The starting design, a helical minibinder of 86 residues, lay with its third helix against a DNA-binding MarR family transcriptional regulator from Pigmentiphaga. All structures were computed, and the binding changes reflect predictions for each variant rather than measurements.

Target sequence: MSSDPRAFPSQSTVHLQIARTYAACISAFEQYTDIHIVRWRVLFMLYNRGESTQKELAEHTGLDGWSITRAVKPMEEEGFIERELVRSDNRLTLVKLTAAGRALYKRLEKRREAFLRHALHGMGPDEVELMERLLARVESNLADPELAAAFKPDPAA

Starting sequence: MEELLDELKDLKDNADPDSDDDEKEGKKFLKALKKFRKALKENKDLDEEEYNYYEFYFYYYFLFFYHGYGDLFGPDDIGFDELFRR

The two are predicted to dock like this:
Amino acid sequence: MSSDPRAFPSQSTVHLQIARTYAACISAFEQYTDIHIVRWRVLFMLYNRGESTQKELAEHTGLDGWSITRAVKPMEEEGFIERELVRSDNRLTLVKLTAAGRALYKRLEKRREAFLRHALHGMGPDEVELMERLLARVESNLADPELAAAFKPDPAA
Amino acid sequence: MEELLDELKDLKDNADPDSDDDEKEGKKFLKALKKFRKALKENKDLDEEEYNYYEFYFYYYFLFFYHGYGDLFGPDDIGFDELFRR
Repeated sequence: MSSDPRAFPSQSTVHLQIARTYAACISAFEQYTDIHIVRWRVLFMLYNRGESTQKELAEHTGLDGWSITRAVKPMEEEGFIERELVRSDNRLTLVKLTAAGRALYKRLEKRREAFLRHALHGMGPDEVELMERLLARVESNLADPELAAAFKPDPAA
Repeated sequence: MEELLDELKDLKDNADPDSDDDEKEGKKFLKALKKFRKALKENKDLDEEEYNYYEFYFYYYFLFFYHGYGDLFGPDDIGFDELFRR
């Protein structure tokens, strides 16, 4: 790799590396917690933000509504959440944690910490913070419509 | 490899969140993922760029499968070690 900081890295496979790393995180997370990652994300959102519609859960997690629907059904059957239709708009389903759901979340917090200690082993606080900032920058760039307009090929070209 | 990739695309495009056949659909998807991964590992005709192209799509479709169907299967059924071993 060139050491020139201004050279564009046209040979980068960073998107493949991100995908590969996330897949590894999924595998390890389930080993540490015994819970599917989408269920954990639902628990986390409901615990920390309170009751939410399934639409809001999808929006805040970035997951498909399909994935949210599949996770909440068994969570309700197992007694961790309750669902009800929103009276003013019956296409919306409100989701709430039960006491059992809150207890589950609390039990899983230490297991999630163990996962993080494994995944981030040997990294100092500054390295972790830098990685998080760089990933946030990539995410922000991809969500920016002005950048999309600037770089997307013109159909006439 | 393109035929196997098209199979995964079709499975994703036809996924139905309201289907009563969730386990059957998930098993079919997982089988297609394992077939794709095996074919990718065994293909001697791909250069590095082609390999990386297909490997990216393997992870793309794996993540779709896992987020939508993964809760229906245990880790041993999914076979994380088998799927991700280079």

On that helix, binder F56 and Y59 covered the surface around target L16 and A19, while Y66, H67 and D71 met target Y22, E30 and H36 to R39. The fourth helix rested near target A23 and S27. Each mutant was compared with the parent sequence, the best design up to that point.

The first mutant, G70L/F80V, replaced a glycine grazing target H36 and a phenylalanine lying against target I26 and S27. This variant was predicted to bind less strongly. V80 kept its partners and L70 reached target H36, V38, R70 and A71, but binder D71 lost packing against target H36 and R39, suggesting that leucine crowded its neighbor.

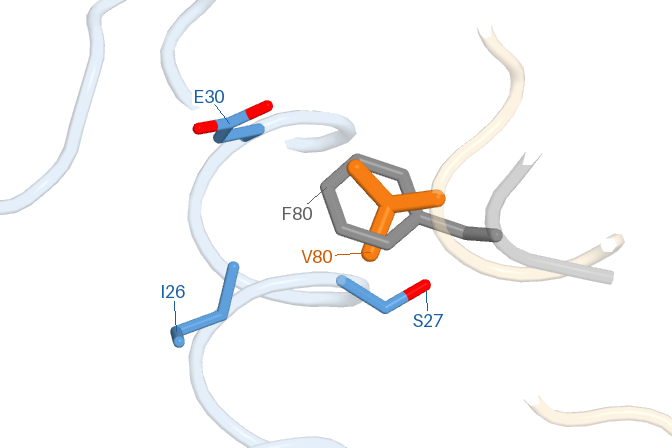
F80V near target I26, S27 and E30, with the old side chain gray, the new one orange and target residues blue. Throughout, dashed lines are the polar contacts of just the one model drawn; some don't hold up in repeat predictions, and the text doesn't count them.

F64Y/G68L altered a ring resting on target W66 and a glycine skimming target W66, S67 and R70. It was modelled as a neutral change. L68 met target W66 and R70, perhaps offsetting the withdrawal of binder Y64 and Y69 from that tryptophan.

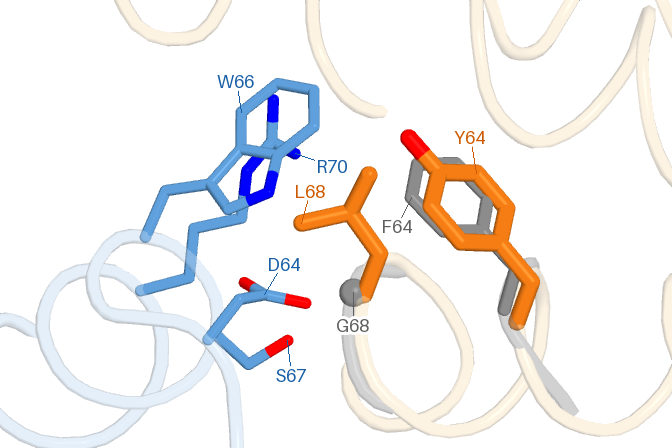
F64Y/G68L near target W66, S67 and R70.

L63R/G68L paired the same glycine substitution with replacement of a leucine touching target Y22. Binding was expected to match the parent's. R63 still met target Y22, plausibly through its aliphatic stem, and L68 touched target W66.

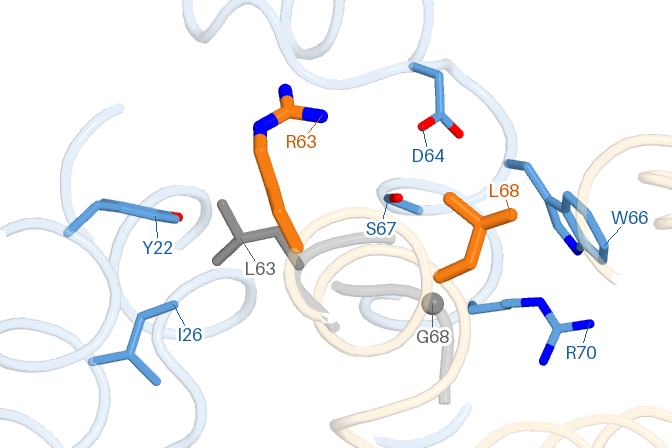
L63R/G68L near target Y22, W66 and R70.

E42K reversed a charge on the second helix that had no stable target contact. The binder bearing it was predicted to perform like the parent, consistent with K42 also staying clear of the target.

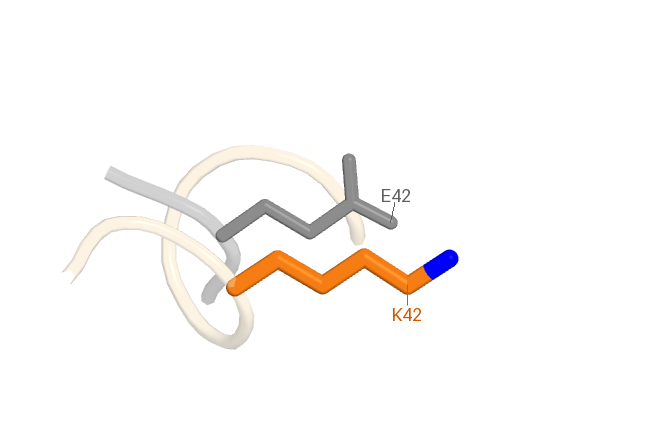
E42K, with no target residue close enough to draw.

Y59W/D71R changed a tyrosine spanning target L16, A19, R20 and A23 and an aspartate salt-bridged to target R39. The variant was predicted to bind more weakly. W59 lost target L16, and R71 kept only target H36. Exchanging the salt bridge for a like charge was a plausible cause, though it was not isolated.

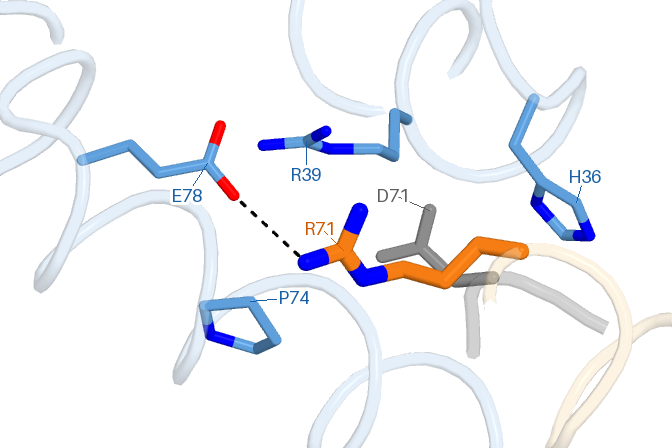
D71R near target H36 and R39.

D22V removed another salt-bridging aspartate, this one paired with target R70. The substitution was computed to be neutral. V22 still lay against the arginine, suggesting that nonpolar contact could stand in for the charge pair.

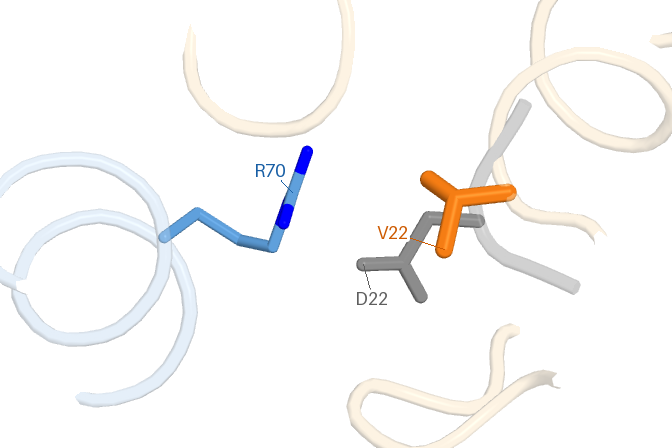
D22V beside target R70.

F56H replaced the ring covering target H15, L16 and A19. Binding was expected to be weaker than the parent's. H56 merely brushed target L16, so the smaller, more polar ring apparently covered this largely hydrophobic patch poorly.

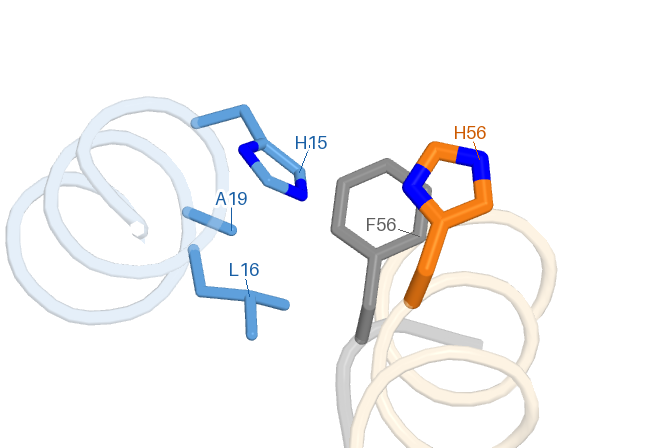
F56H near target H15, L16 and A19.

Y59F/F80M took the hydroxyl from the tyrosine spanning target L16 to A23 and the ring from beside target I26 and S27. The mutant was predicted to perform like the parent. F59 lost target L16 and M80 lost target I26, so neither contact seemed essential, which pointed further toward G70L and D71R in the earlier declines.

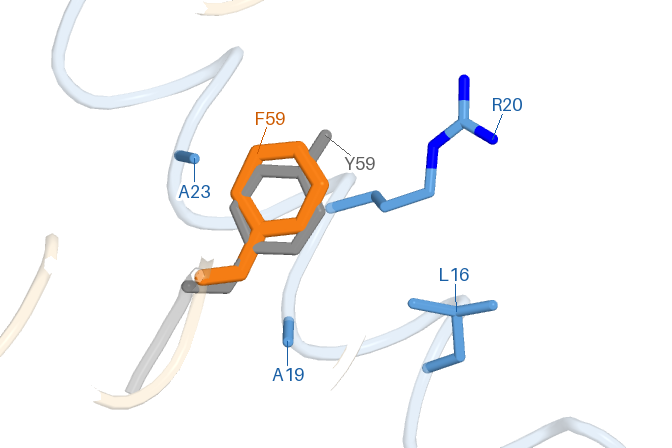
Y59F near target L16, A19, R20 and A23.

D22I/Y60M replaced the aspartate paired with target R70 and a tyrosine without lasting target contact. The variant was predicted to bind more strongly, and it became the parent sequence. I22 lay against target R70, as valine had, while M60 just reached target A19. These contacts did not explain the gain or assign it to either substitution.

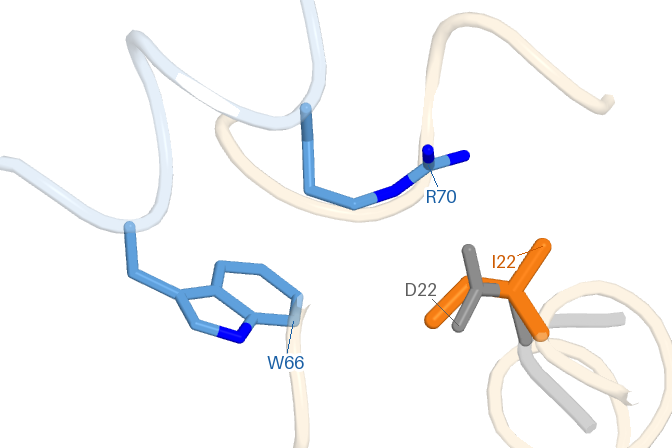
D22I near target W66 and R70.

H67L/D71F removed the aspartate paired with target R39 and a histidine that hydrogen-bonded to target Y22 and touched target V38 and L63. This was modelled as a worse binder. L67 lost target Y22 and V38, and F71 turned from target R39 to R70. Losing either polar interaction could have been responsible.

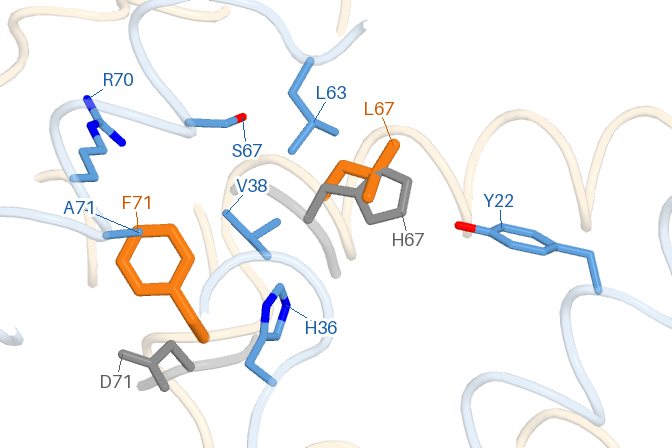
H67L/D71F near target Y22, H36, V38, L63 and R70.

L63I changed the branching of the leucine against target Y22. Binding was expected to exceed the parent's, and the substitution was carried forward. I63 kept target Y22, while binder F62 gained target A23, suggesting that the helix seated more closely.

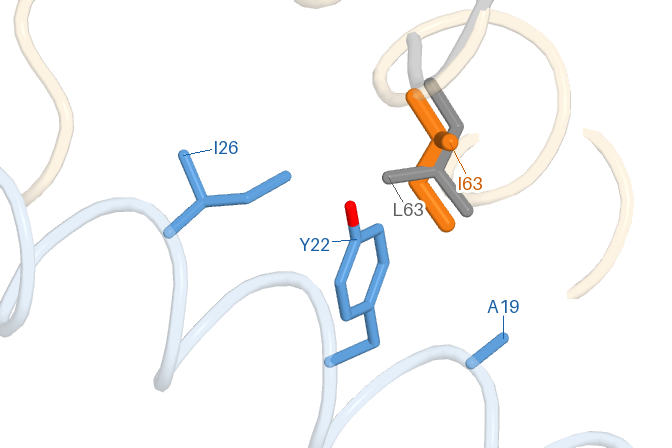
L63I near target A19, Y22 and I26.

F36Y added a hydroxyl to a second-helix residue with no persistent target contact. The mutant was predicted to fall far below the parent, and it could not be placed reliably on the target. The hydroxyl may have disturbed the binder's own core, but no contacts were available to explain the result.

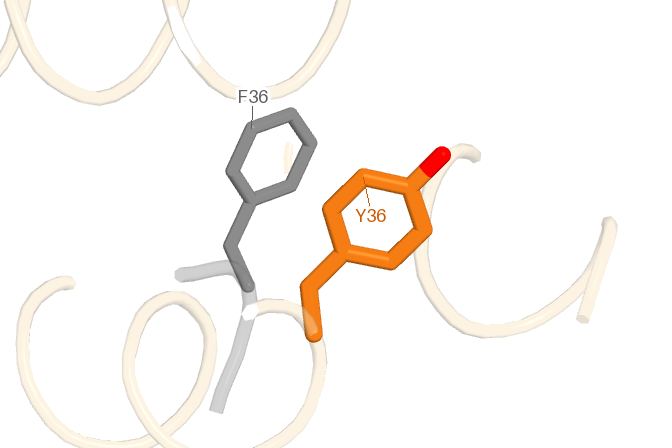
F36Y laid onto the parent's pose, with no target residue close enough to draw.

P75Y/F84L changed a loop proline grazing target E30 and a phenylalanine on target A23. The variant was predicted to bind more strongly and became the new parent. L84 kept target A23, while Y75 lay across target S27, E30 and Q31 and hydrogen-bonded to the serine. A ring with a polar tip plausibly suited this polar surface, although P75Y was not tested alone.

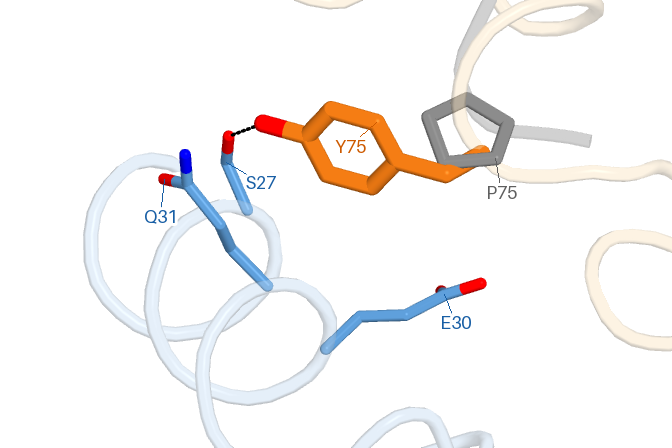
P75Y near target S27, E30 and Q31.

N52D/Y66R altered an asparagine touching target L16 and a tyrosine that sat among target I26, H36 and I37 and hydrogen-bonded to target E30. It was computed to be a worse binder. D52 kept its contact and R66 formed a salt bridge with target E30, but the arginine lost packing against target H36 and I37, apparently filling the site less well.

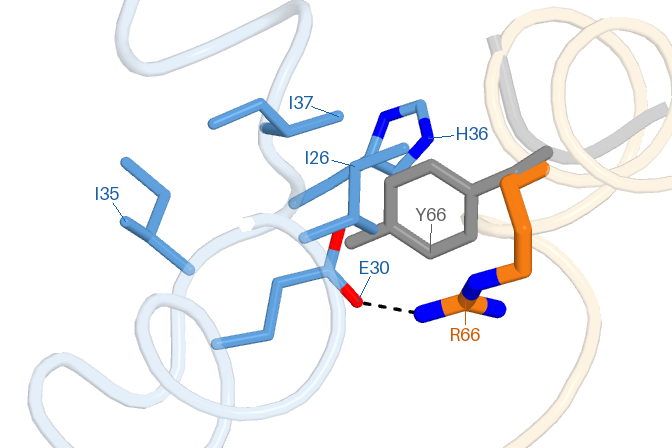
Y66R near target I26, E30, H36 and I37.

Y66R/G74T combined the same tyrosine replacement with a substitution at a loop glycine lacking steady target contact. Binding was expected to be weaker than the parent's. T74 made no lasting contact, R66 behaved as before, and binder D71 exchanged its salt bridge with target R39 for one with target R70.

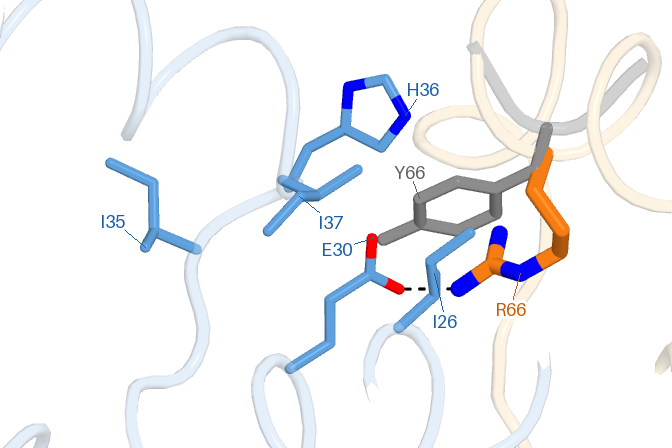
Y66R near target I26, E30, H36 and I37 in the mutant also carrying G74T.

D18E/Y66R instead paired it with lengthening a loop aspartate that stood clear of the target. The mutant was predicted to underperform the parent. E18 stayed clear, and binder F62 lost target I26, as in both preceding mutants. The shared decline implicated Y66R, whose salt bridge apparently could not compensate for the missing ring.

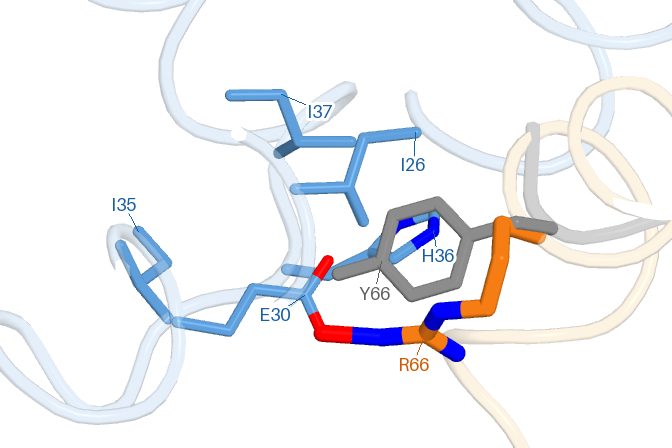
Y66R near target I26, E30, H36 and I37 in the mutant also carrying D18E.

H67F/G70Y put aromatic rings in place of the histidine bonded to target Y22 and the glycine beside target H36. The variant was predicted to bind far less strongly. F67 added target I37 but lost the hydrogen bond to target Y22. Y70 bonded to target E30, while binder D71 lost packing against target R39 and Y75 lost its bond to target S27. As with G70L, added bulk may have displaced useful interactions, though the two substitutions were not separated.

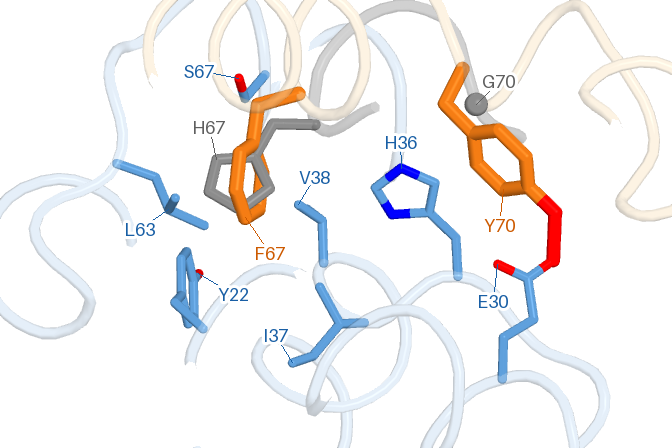
H67F/G70Y near target Y22, E30, H36, I37 and V38.

The best design carried D22I/Y60M/L63I/P75Y/F84L. It was predicted to bind far better than the starting design, with a confidently modelled interface.

Final sequence: MEELLDELKDLKDNADPDSDDIEKEGKKFLKALKKFRKALKENKDLDEEEYNYYEFYFYMYFIFFYHGYGDLFGYDDIGFDELLRR

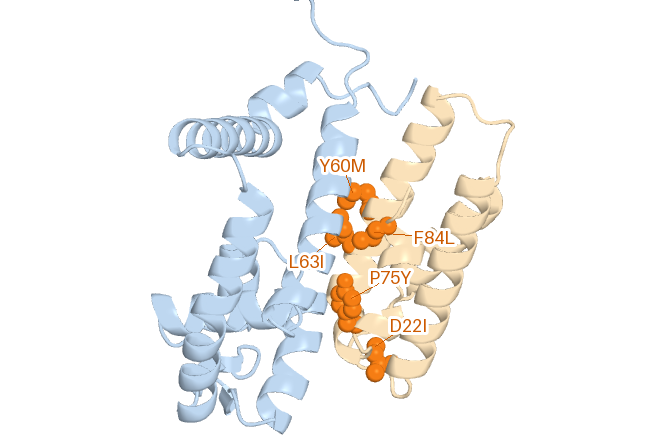
The final complex, with the target pale blue, the binder pale orange and side chains differing from the start as orange spheres.

Overall, the predictions favored nonpolar coverage along the binder's third helix, supported by specific polar pairs. They favored phenylalanine at binder position 56 over target L16 and A19, tyrosine or phenylalanine at 59, and isoleucine at 63 against target Y22. Binder Y66 suited the site among target I26, E30, H36 and I37, with H67 hydrogen-bonded to target Y22 and D71 paired with target R39. Tyrosine at binder position 75 appeared to extend the interface usefully over target S27 to Q31, whereas position 22 needed no negative charge opposite target R70.

The predictions argued against histidine at binder position 56, arginine at 66 and tyrosine at the non-contacting position 36. With evidence only from paired substitutions, they also disfavored bulk at 70 and loss of the polar side chains at 67 and 71, even where the replacements made new contacts.